# Nanobody substitutions against holo-[acyl-carrier-protein] synthase

A small alanine on a target helix, surrounded by the binder's aromatic side chains, marks this site on holo-[acyl-carrier-protein] synthase from Microbacteriaceae. Neighbouring strands and loops complete the surface. All structures and binding outcomes here are predicted, and none is measured.

Target sequence: MIVGIGVDLVDIPRFERSLERTPRLLERLFTSGERVLAPRSLAARYAAKEALIKALGGSDGVHWTEIEITPEPSGRPWFTLTGSTAEVVAARGITSLHLSMSHDAGLATAYVVAESESEPQTTDAAAAGPAGEQVAA

Starting nanobody (VHH): QWQLVESGGGLVQAGGSLRLSCTASGFAVSEAITGWYRQTAGNEREWVAFINSGGGTKYADSVKGRFTISRDNAKNTVYLQMNSLKPEDTAVYYCAAFNFTSRKSSWGQGTPVTVSS

The two are predicted to dock like this:
């Protein structure tokens, strides 16, 4: 079941200027593993963290340095969560966070889907019905 | 694969106490955030309490001072001690465990608790 969706757009040149004007933003917003990335990649991760917060419905208990975007071997990005941010996500009963990121035309974007585990009724489909329901065990 | 089994639910008078148990298999409870959730018919599931891998605890405001979560690593079990129970605590109680680094999670089947006035 989808319990939240978030999207964010970031103007990459404007984001780069913000980092230049306020160097402490790097430490406030990104993990040590993320801070070494190119500004375009940092802008995408900023968008991803904003999109996550939108998917959660707010930022209470969320700390940006507890969110890390890590690539799978396939190149697909994923969230790794720690601390009070992981606790907020657990309190919502969220079992899966899906993330997609893109760059184009001087913009970075990210899209987040939050899923919770479905109620256990897939082993008994009596209510769904065969015919359109499978009354099998 | 992670499995959780709850026990200890039942019928109790208002002002009474119950202790719920959640026994894990397939992982150590010390490796996860383990928590209790409750649900009444027609409502969304409500978070009640959790205990993190380091033993830190947090509670929903509605249960603070009345409920205590604890962990016994040797028995691989998480407990919810529920004191000063109110009729509004009536729900099905679920145990759940999460690790957002390994991206694993599991839910128990639920144990019903009824608090009569």
């Amino acid at each position: 079941m989808i319990v939240g969706i978030g999207v964010d757009l970031v103007d990459i040149p404007r984001f780069e200027r913000s980092l230049e004007r306020t160097p402490r933003l790097l430490e406030r917003l990104f993990t040590s593993g993320e801070r070494v990335l190119a500004p375009r990649s940092l802008a995408a991760r900023y968008a991803a963290k904003e999109a996550l917060i939108k998917a959660l419905g707010g930022s209470d208990g969320v700390h940006w340095t507890e969110i890390e975007i890590t690539p799978e071997p396939s190149g697909r990005p994923w969230f790794t969560l720690t601390g009070s941010t992981a606790e907020v996500v657990a309190a919502r009963g969220i079992t899966s966070l899906h993330l997609s990121m893109s760059h184009d035309a001087g913009l970075a974007t990210a899209y987040v889907v939050a899923e919770s585990e479905s109620e256990p009724q897939t082993t008994d489909a009596a209510a769904a019905g065969p015919a359109g329901e499978q009354v099998a065990a | 694969q992670w499995q959780l089994v709850e026990s200890g639910g039942g019928l109790v008078q208002a002002g009474g106490s119950l202790r719920l148990s959640c026994t894990a298999s397939g992982f150590a409870v010390s490796e996860a955030i383990t928590g209790w959730y409750r649900q009444t018919a027609g409502n969304e599931r409500e978070w009640v309490a959790f205990i993190n891998s380091g033993g830190g605890t947090k509670y929903a405001d509605s249960v603070k001072g009345r409920f205590t979560i604890s962990r016994d690593n040797a028995k691989n079990t998480v407990y919810l001690q529920m004191n000063s129970l109110k009729p509004e605590d009536t729900a099905v109680y679920y145990c759940a465990a999460f690790n957002f680094t390994s991206r694993k999670s599991s839910w128990g089947q639920g144990t019903p608790v009824t608090v009569s006035s």

Numbering is sequential along each chain, not by an antibody scheme. The alanine is target Ala90: binder Phe98 and Phe100 rest against it, and binder Tyr37 hydrogen-bonds to its backbone. The binder's CDR1 and CDR2 loops meet the same helix around Glu87, while CDR3 extends to the strands.

## Ser105Ala

Binder Ser105, in CDR3, only grazes target Thr95. Replacing it with alanine is predicted to strengthen binding, and the substitution is kept. Ala105 settles against Thr95, and the pose shifts so that binder Ile33 also reaches target Ala90. A methyl group probably suits this close contact better than a polar hydroxyl.

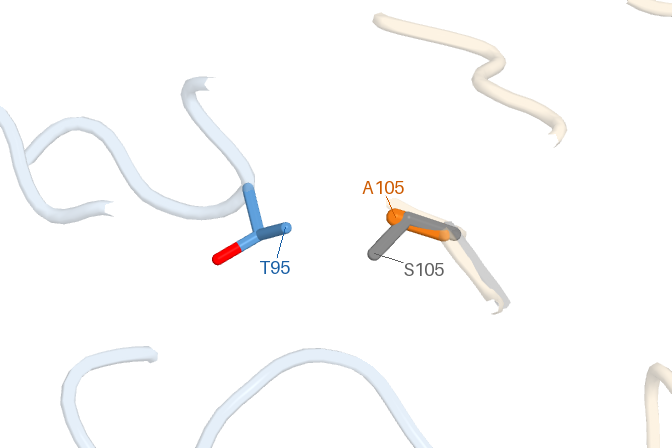
Ser105Ala beside target Thr95, with the old binder laid onto the new pose, the old side chain gray, the new one orange and the target blue. Here and below, any dashes link polar atoms that lie close in one sampled model; the discussion ignores those that don't recur across predictions.

## Ser102Lys

Binder Ser102, also in CDR3, has no stable contact with the target. The lysine mutant is predicted to bind more strongly and becomes the best design so far, carrying both Ala105 and Lys102. Lys102 finds no stable partner either, but the pose moves and binder framework residue Trp107 meets target Thr95. The benefit may be indirect, since no contact of the lysine explains it.

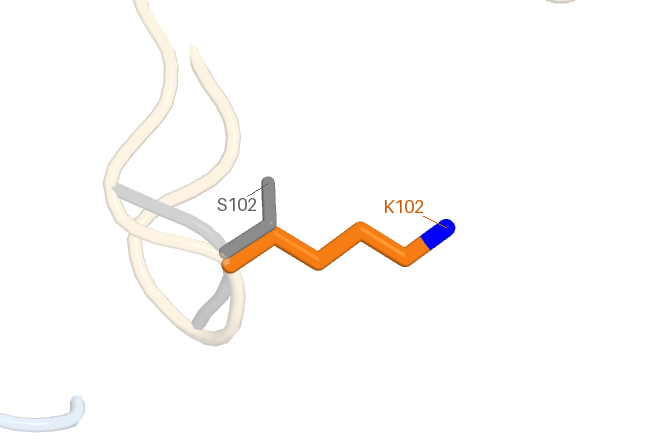
Ser102Lys, with no target residue near enough to draw.

## Ile33Arg

Binder Ile33, in CDR1, lies against Ala86, Glu87 and Ala90 of the target helix. Arginine here is predicted to weaken binding greatly, so isoleucine stays. The mutant has no reliable pose. Although Glu87 offers an opposite charge, a long, charged side chain may fit poorly over the alanines.

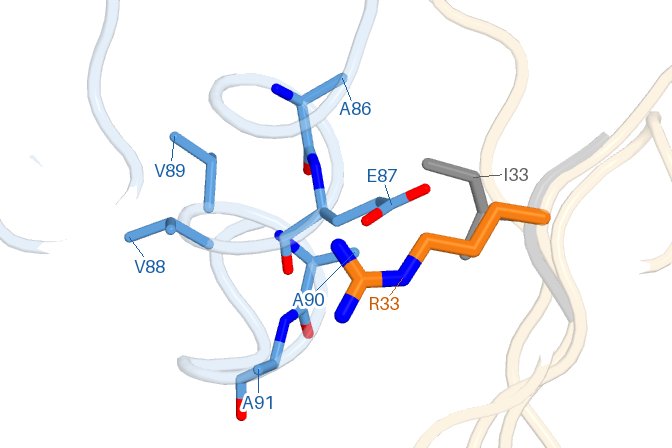
Ile33Arg laid onto the earlier design's pose, with target Ala86 through Ala91.

## Ile33Trp

Tryptophan replaces the same isoleucine, exchanging its contact with the target helix for a broad aromatic ring. Predicted binding falls sharply, and the substitution is dropped. The complex cannot be modelled with confidence. Hydrophobicity alone seems insufficient, perhaps because the ring needs more room than the helix leaves.

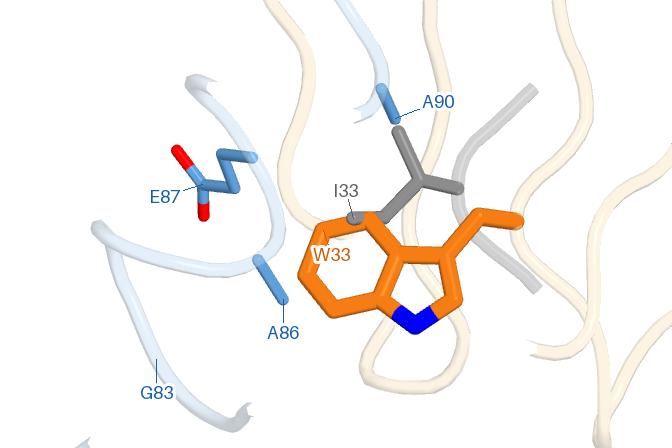
Ile33Trp with target Gly83, Ala86, Glu87 and Ala90.

## Arg103Ser

Binder Arg103, in CDR3, forms a salt bridge with target Glu72 and leans on target Trp78, both on strands. Shortening it to serine is predicted to weaken binding severely, and arginine is retained. No dependable pose emerges. Serine has neither the charge nor the reach of arginine, so it probably gives up both interactions.

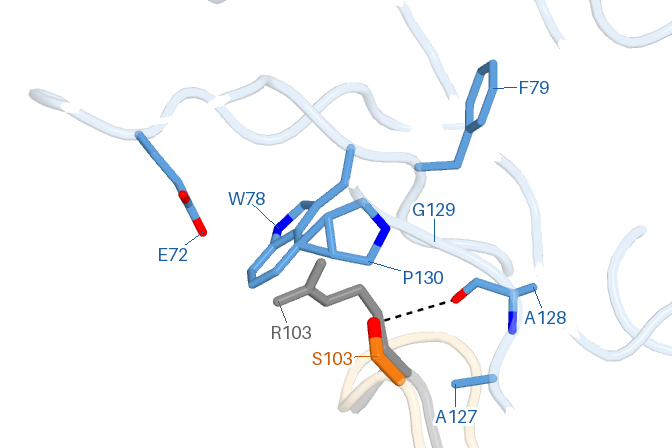
Arg103Ser with target residues including Glu72, Trp78 and Phe79.

## Arg103Tyr

This mutant puts tyrosine in place of the arginine that spans target Glu72 and Trp78. It is predicted to bind far more weakly than the best design so far and is set aside. Its placement is uncertain. A ring could in principle stack on tryptophan, but it cannot form the salt bridge, which may be the decisive loss.

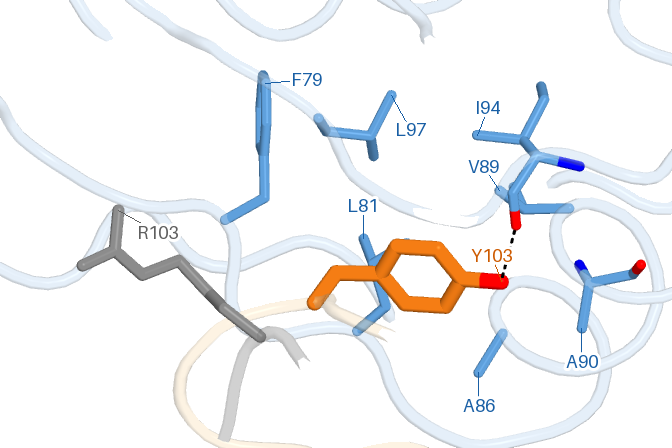
Arg103Tyr with target residues including Phe79, Leu81, Ile94 and Leu97.

## Ile33Met

Methionine, flexible and unbranched, replaces binder Ile33 over target Ala86, Glu87 and Ala90. The substitution is predicted to weaken binding greatly and is not kept. The mutant lacks a convincing pose. Since even a nonpolar residue of similar size fares poorly, the compact, branched shape of isoleucine seems to matter.

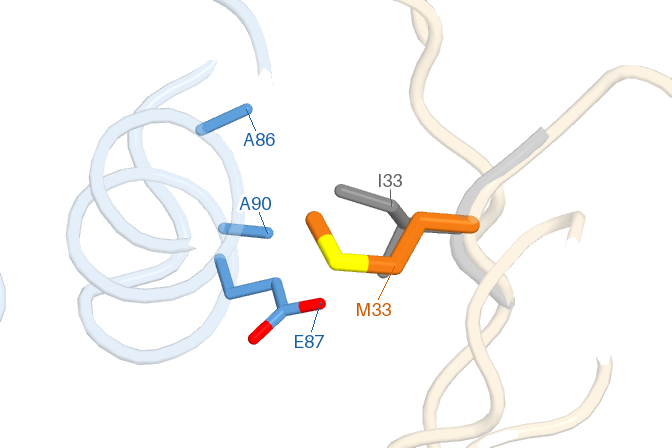
Ile33Met laid onto the earlier design's pose, with target Ala86, Glu87 and Ala90.

## Phe100Val

Binder Phe100, in CDR3, nestles among target Leu81, Ala86, Val89 and Ala90, and its backbone hydrogen-bonds to that of Leu81. With valine, binding is predicted to be much weaker, so the ring stays. The model gives no trustworthy arrangement. Valine is probably too short to fill this hydrophobic pocket between strand and helix.

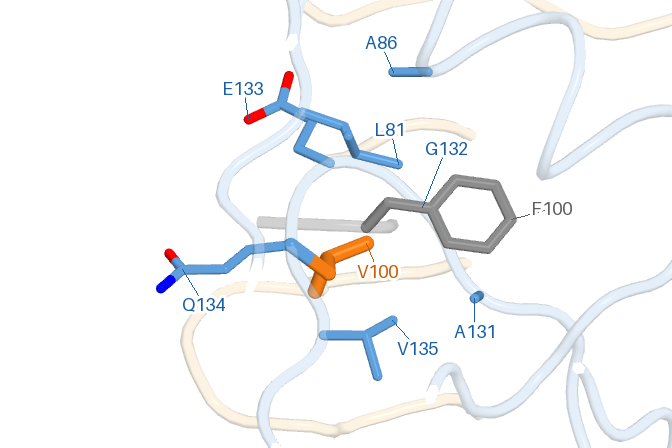
Phe100Val with target Leu81, Ala86 and Ala131 through Val135.

## Ser106Asp

Binder Ser106, in CDR3, makes no lasting target contact. Aspartate is predicted to weaken binding, and the serine remains. The pose shifts, yet Asp106 gains no steady partner. A negative charge might be unwelcome near the acidic target loop containing Glu117, but the contacts do not establish a cause.

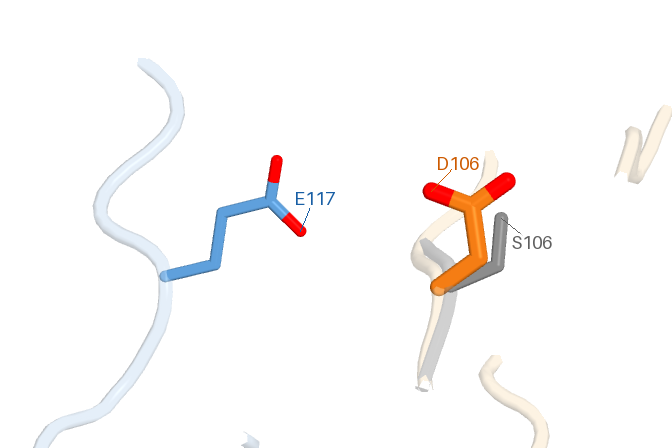
Ser106Asp with target Glu117, the old binder laid onto the new pose.

## Ala105Gly

Glycine removes the methyl group with which binder Ala105 touches target Thr95. The predicted result is a large loss of binding, and alanine is kept. The pose becomes unreliable. Alanine outperforms both serine and glycine, which suggests that a small nonpolar contact helps here. Glycine may also loosen CDR3.

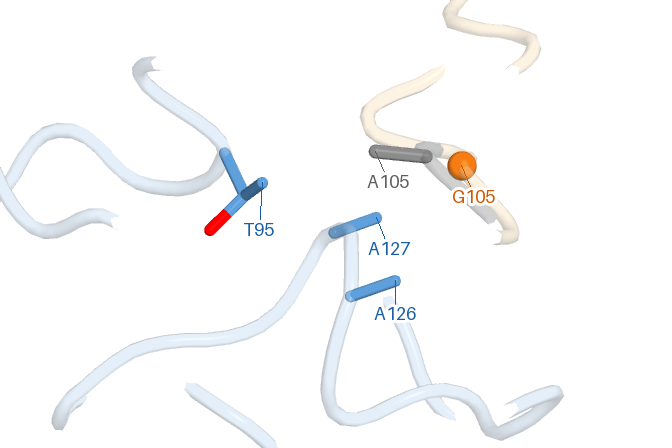
Ala105Gly with target Thr95, Ala126 and Ala127.

## Phe100Trp

Tryptophan enlarges the ring of binder Phe100, which sits against target Leu81, Ala86, Val89 and Ala90. This is predicted to weaken binding sharply and is not carried forward. The mutant cannot be placed with confidence. Taken with the valine result, this suggests a pocket sized for a single six-membered ring.

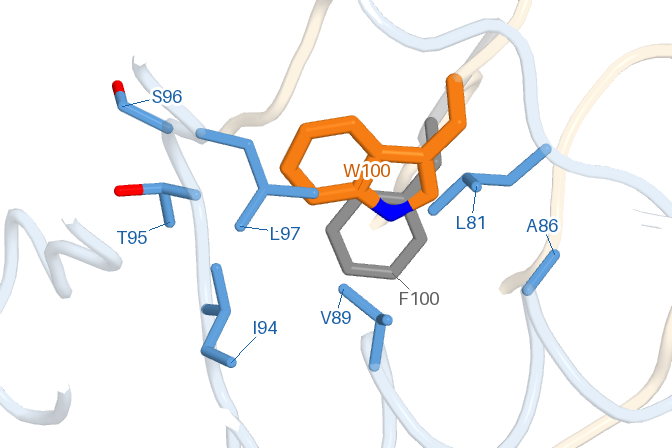
Phe100Trp with target residues including Leu81, Ala86, Val89 and Ile94.

## Thr101His

Binder Thr101, in CDR3, rests on the target strand at Thr80. The histidine mutant is predicted to bind far more weakly, leaving the best design so far unchanged. It has no well-defined pose. The bulkier ring might disturb the adjacent backbone pairing between binder Phe100 and target Leu81.

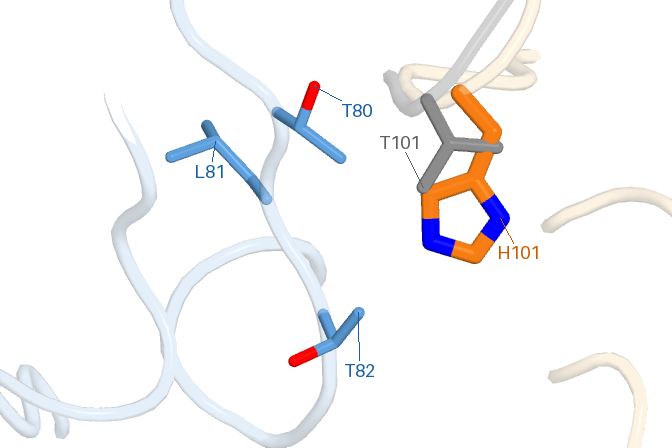
Thr101His with target Thr80, Leu81 and Thr82.

## Phe98Leu

In the best design so far, binder Phe98 of CDR3 covers target Ala90, Gly93, Ile94 and Thr95, where the helix leads through a loop into a strand. Leucine is predicted to weaken binding greatly and is discarded. No reliable complex results. A flat ring probably covers this stretch better than a smaller, branched side chain.

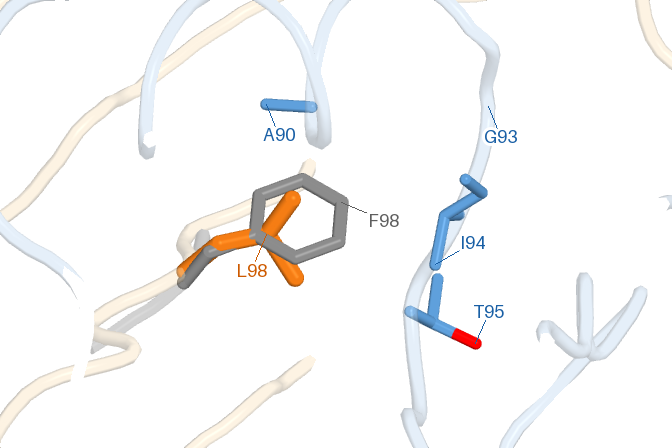
Phe98Leu with target Ala90, Gly93, Ile94 and Thr95.

## Arg103Trp

Tryptophan takes the place of binder Arg103, the partner of target Glu72 and Trp78. Predicted binding is much weaker, so arginine stays. In a shifted pose, Trp103 hydrogen-bonds to the backbone of target Phe79 and contacts Leu81, Thr95, Ser96 and Leu97. Meanwhile, binder Ile33 loses target Ala90, and binder Phe98 and Trp107 lose target Gly93. The new contacts apparently fail to repay these losses and the missing salt bridge.

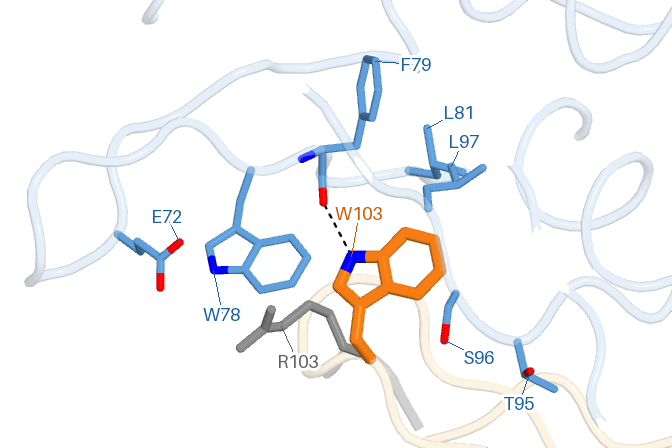
Arg103Trp with target residues including Glu72, Trp78, Phe79 and Leu97.

## Phe100Tyr

Tyrosine adds a hydroxyl to binder Phe100 in the pocket formed by target Leu81, Ala86, Val89 and Ala90. The substitution is predicted to strengthen binding and joins the best design so far. Tyr100 preserves the packing and the backbone bond to Leu81, and adds hydrogen bonds to the backbone of target Ala90 and Ile94. The hydroxyl likely anchors a ring that already fits, avoiding the size mismatch of valine or tryptophan.

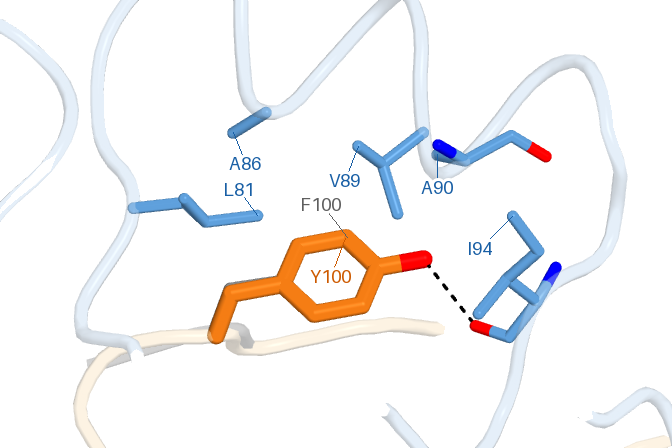
Phe100Tyr with target Leu81, Ala86, Val89, Ala90 and Ile94.

## Arg103Phe

In the Tyr100 design, phenylalanine replaces binder Arg103, which still engages target Glu72 and Trp78. The change is predicted to weaken binding greatly and is rejected. Phe103 lies instead against target Phe79, Ser96 and Leu97. Like serine, tyrosine and tryptophan, it lacks a positive charge for Glu72, a plausible common cause.

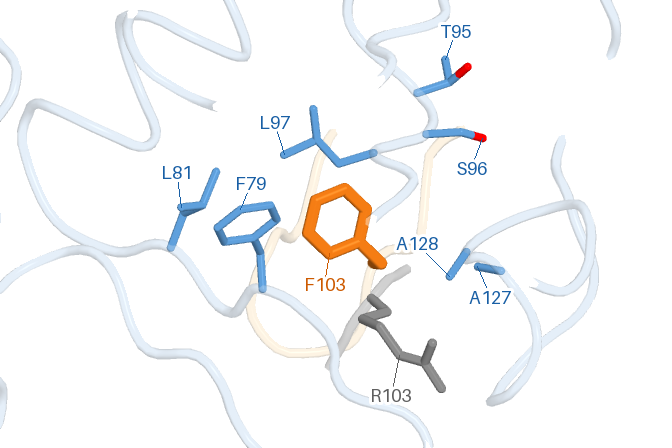
Arg103Phe with target residues including Phe79, Ser96 and Leu97.

## Ser105Ala, Ser102Lys and Phe100Tyr together

The best design overall carries these three substitutions. It is predicted to bind far more strongly than the starting nanobody, and its interface is modelled with confidence.

Final sequence: QWQLVESGGGLVQAGGSLRLSCTASGFAVSEAITGWYRQTAGNEREWVAFINSGGGTKYADSVKGRFTISRDNAKNTVYLQMNSLKPEDTAVYYCAAFNYTKRKASWGQGTPVTVSS

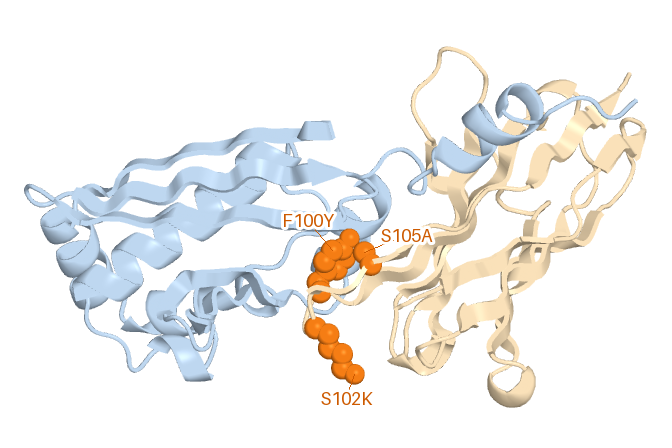
The final complex, with the target pale blue, the binder pale orange and the side chains from Phe100Tyr, Ser102Lys and Ser105Ala as orange spheres.

## What this target wants from a binder

The predictions favor a closely fitted CDR3. Binder position 100 does best with tyrosine, which fills the pocket beside target Leu81 and bonds to nearby backbone. Position 103 favors arginine for target Glu72 and Trp78. Among the residues tried, phenylalanine is preferred at 98, threonine at 101 and alanine at 105, with branched isoleucine at CDR1 position 33 against the helix. Lysine at 102 helps without a clear contact.

Other modelled contacts are untested by substitution. Binder Phe50, Asn52 and Lys58 meet target Glu87 through packing, a hydrogen bond and a salt bridge, respectively. In the binder framework, Tyr37 and Trp47 hold the helix, Arg45 reaches target Ser118, and Trp107 covers target Gly93 and Thr95.

The predictions disfavor reshaping binder Ile33, shrinking Phe98, putting valine or tryptophan at 100, and introducing histidine at 101, glycine at 105 or aspartate at 106. They also disfavor trading Arg103 for a small or aromatic neutral residue, even one that finds new contacts.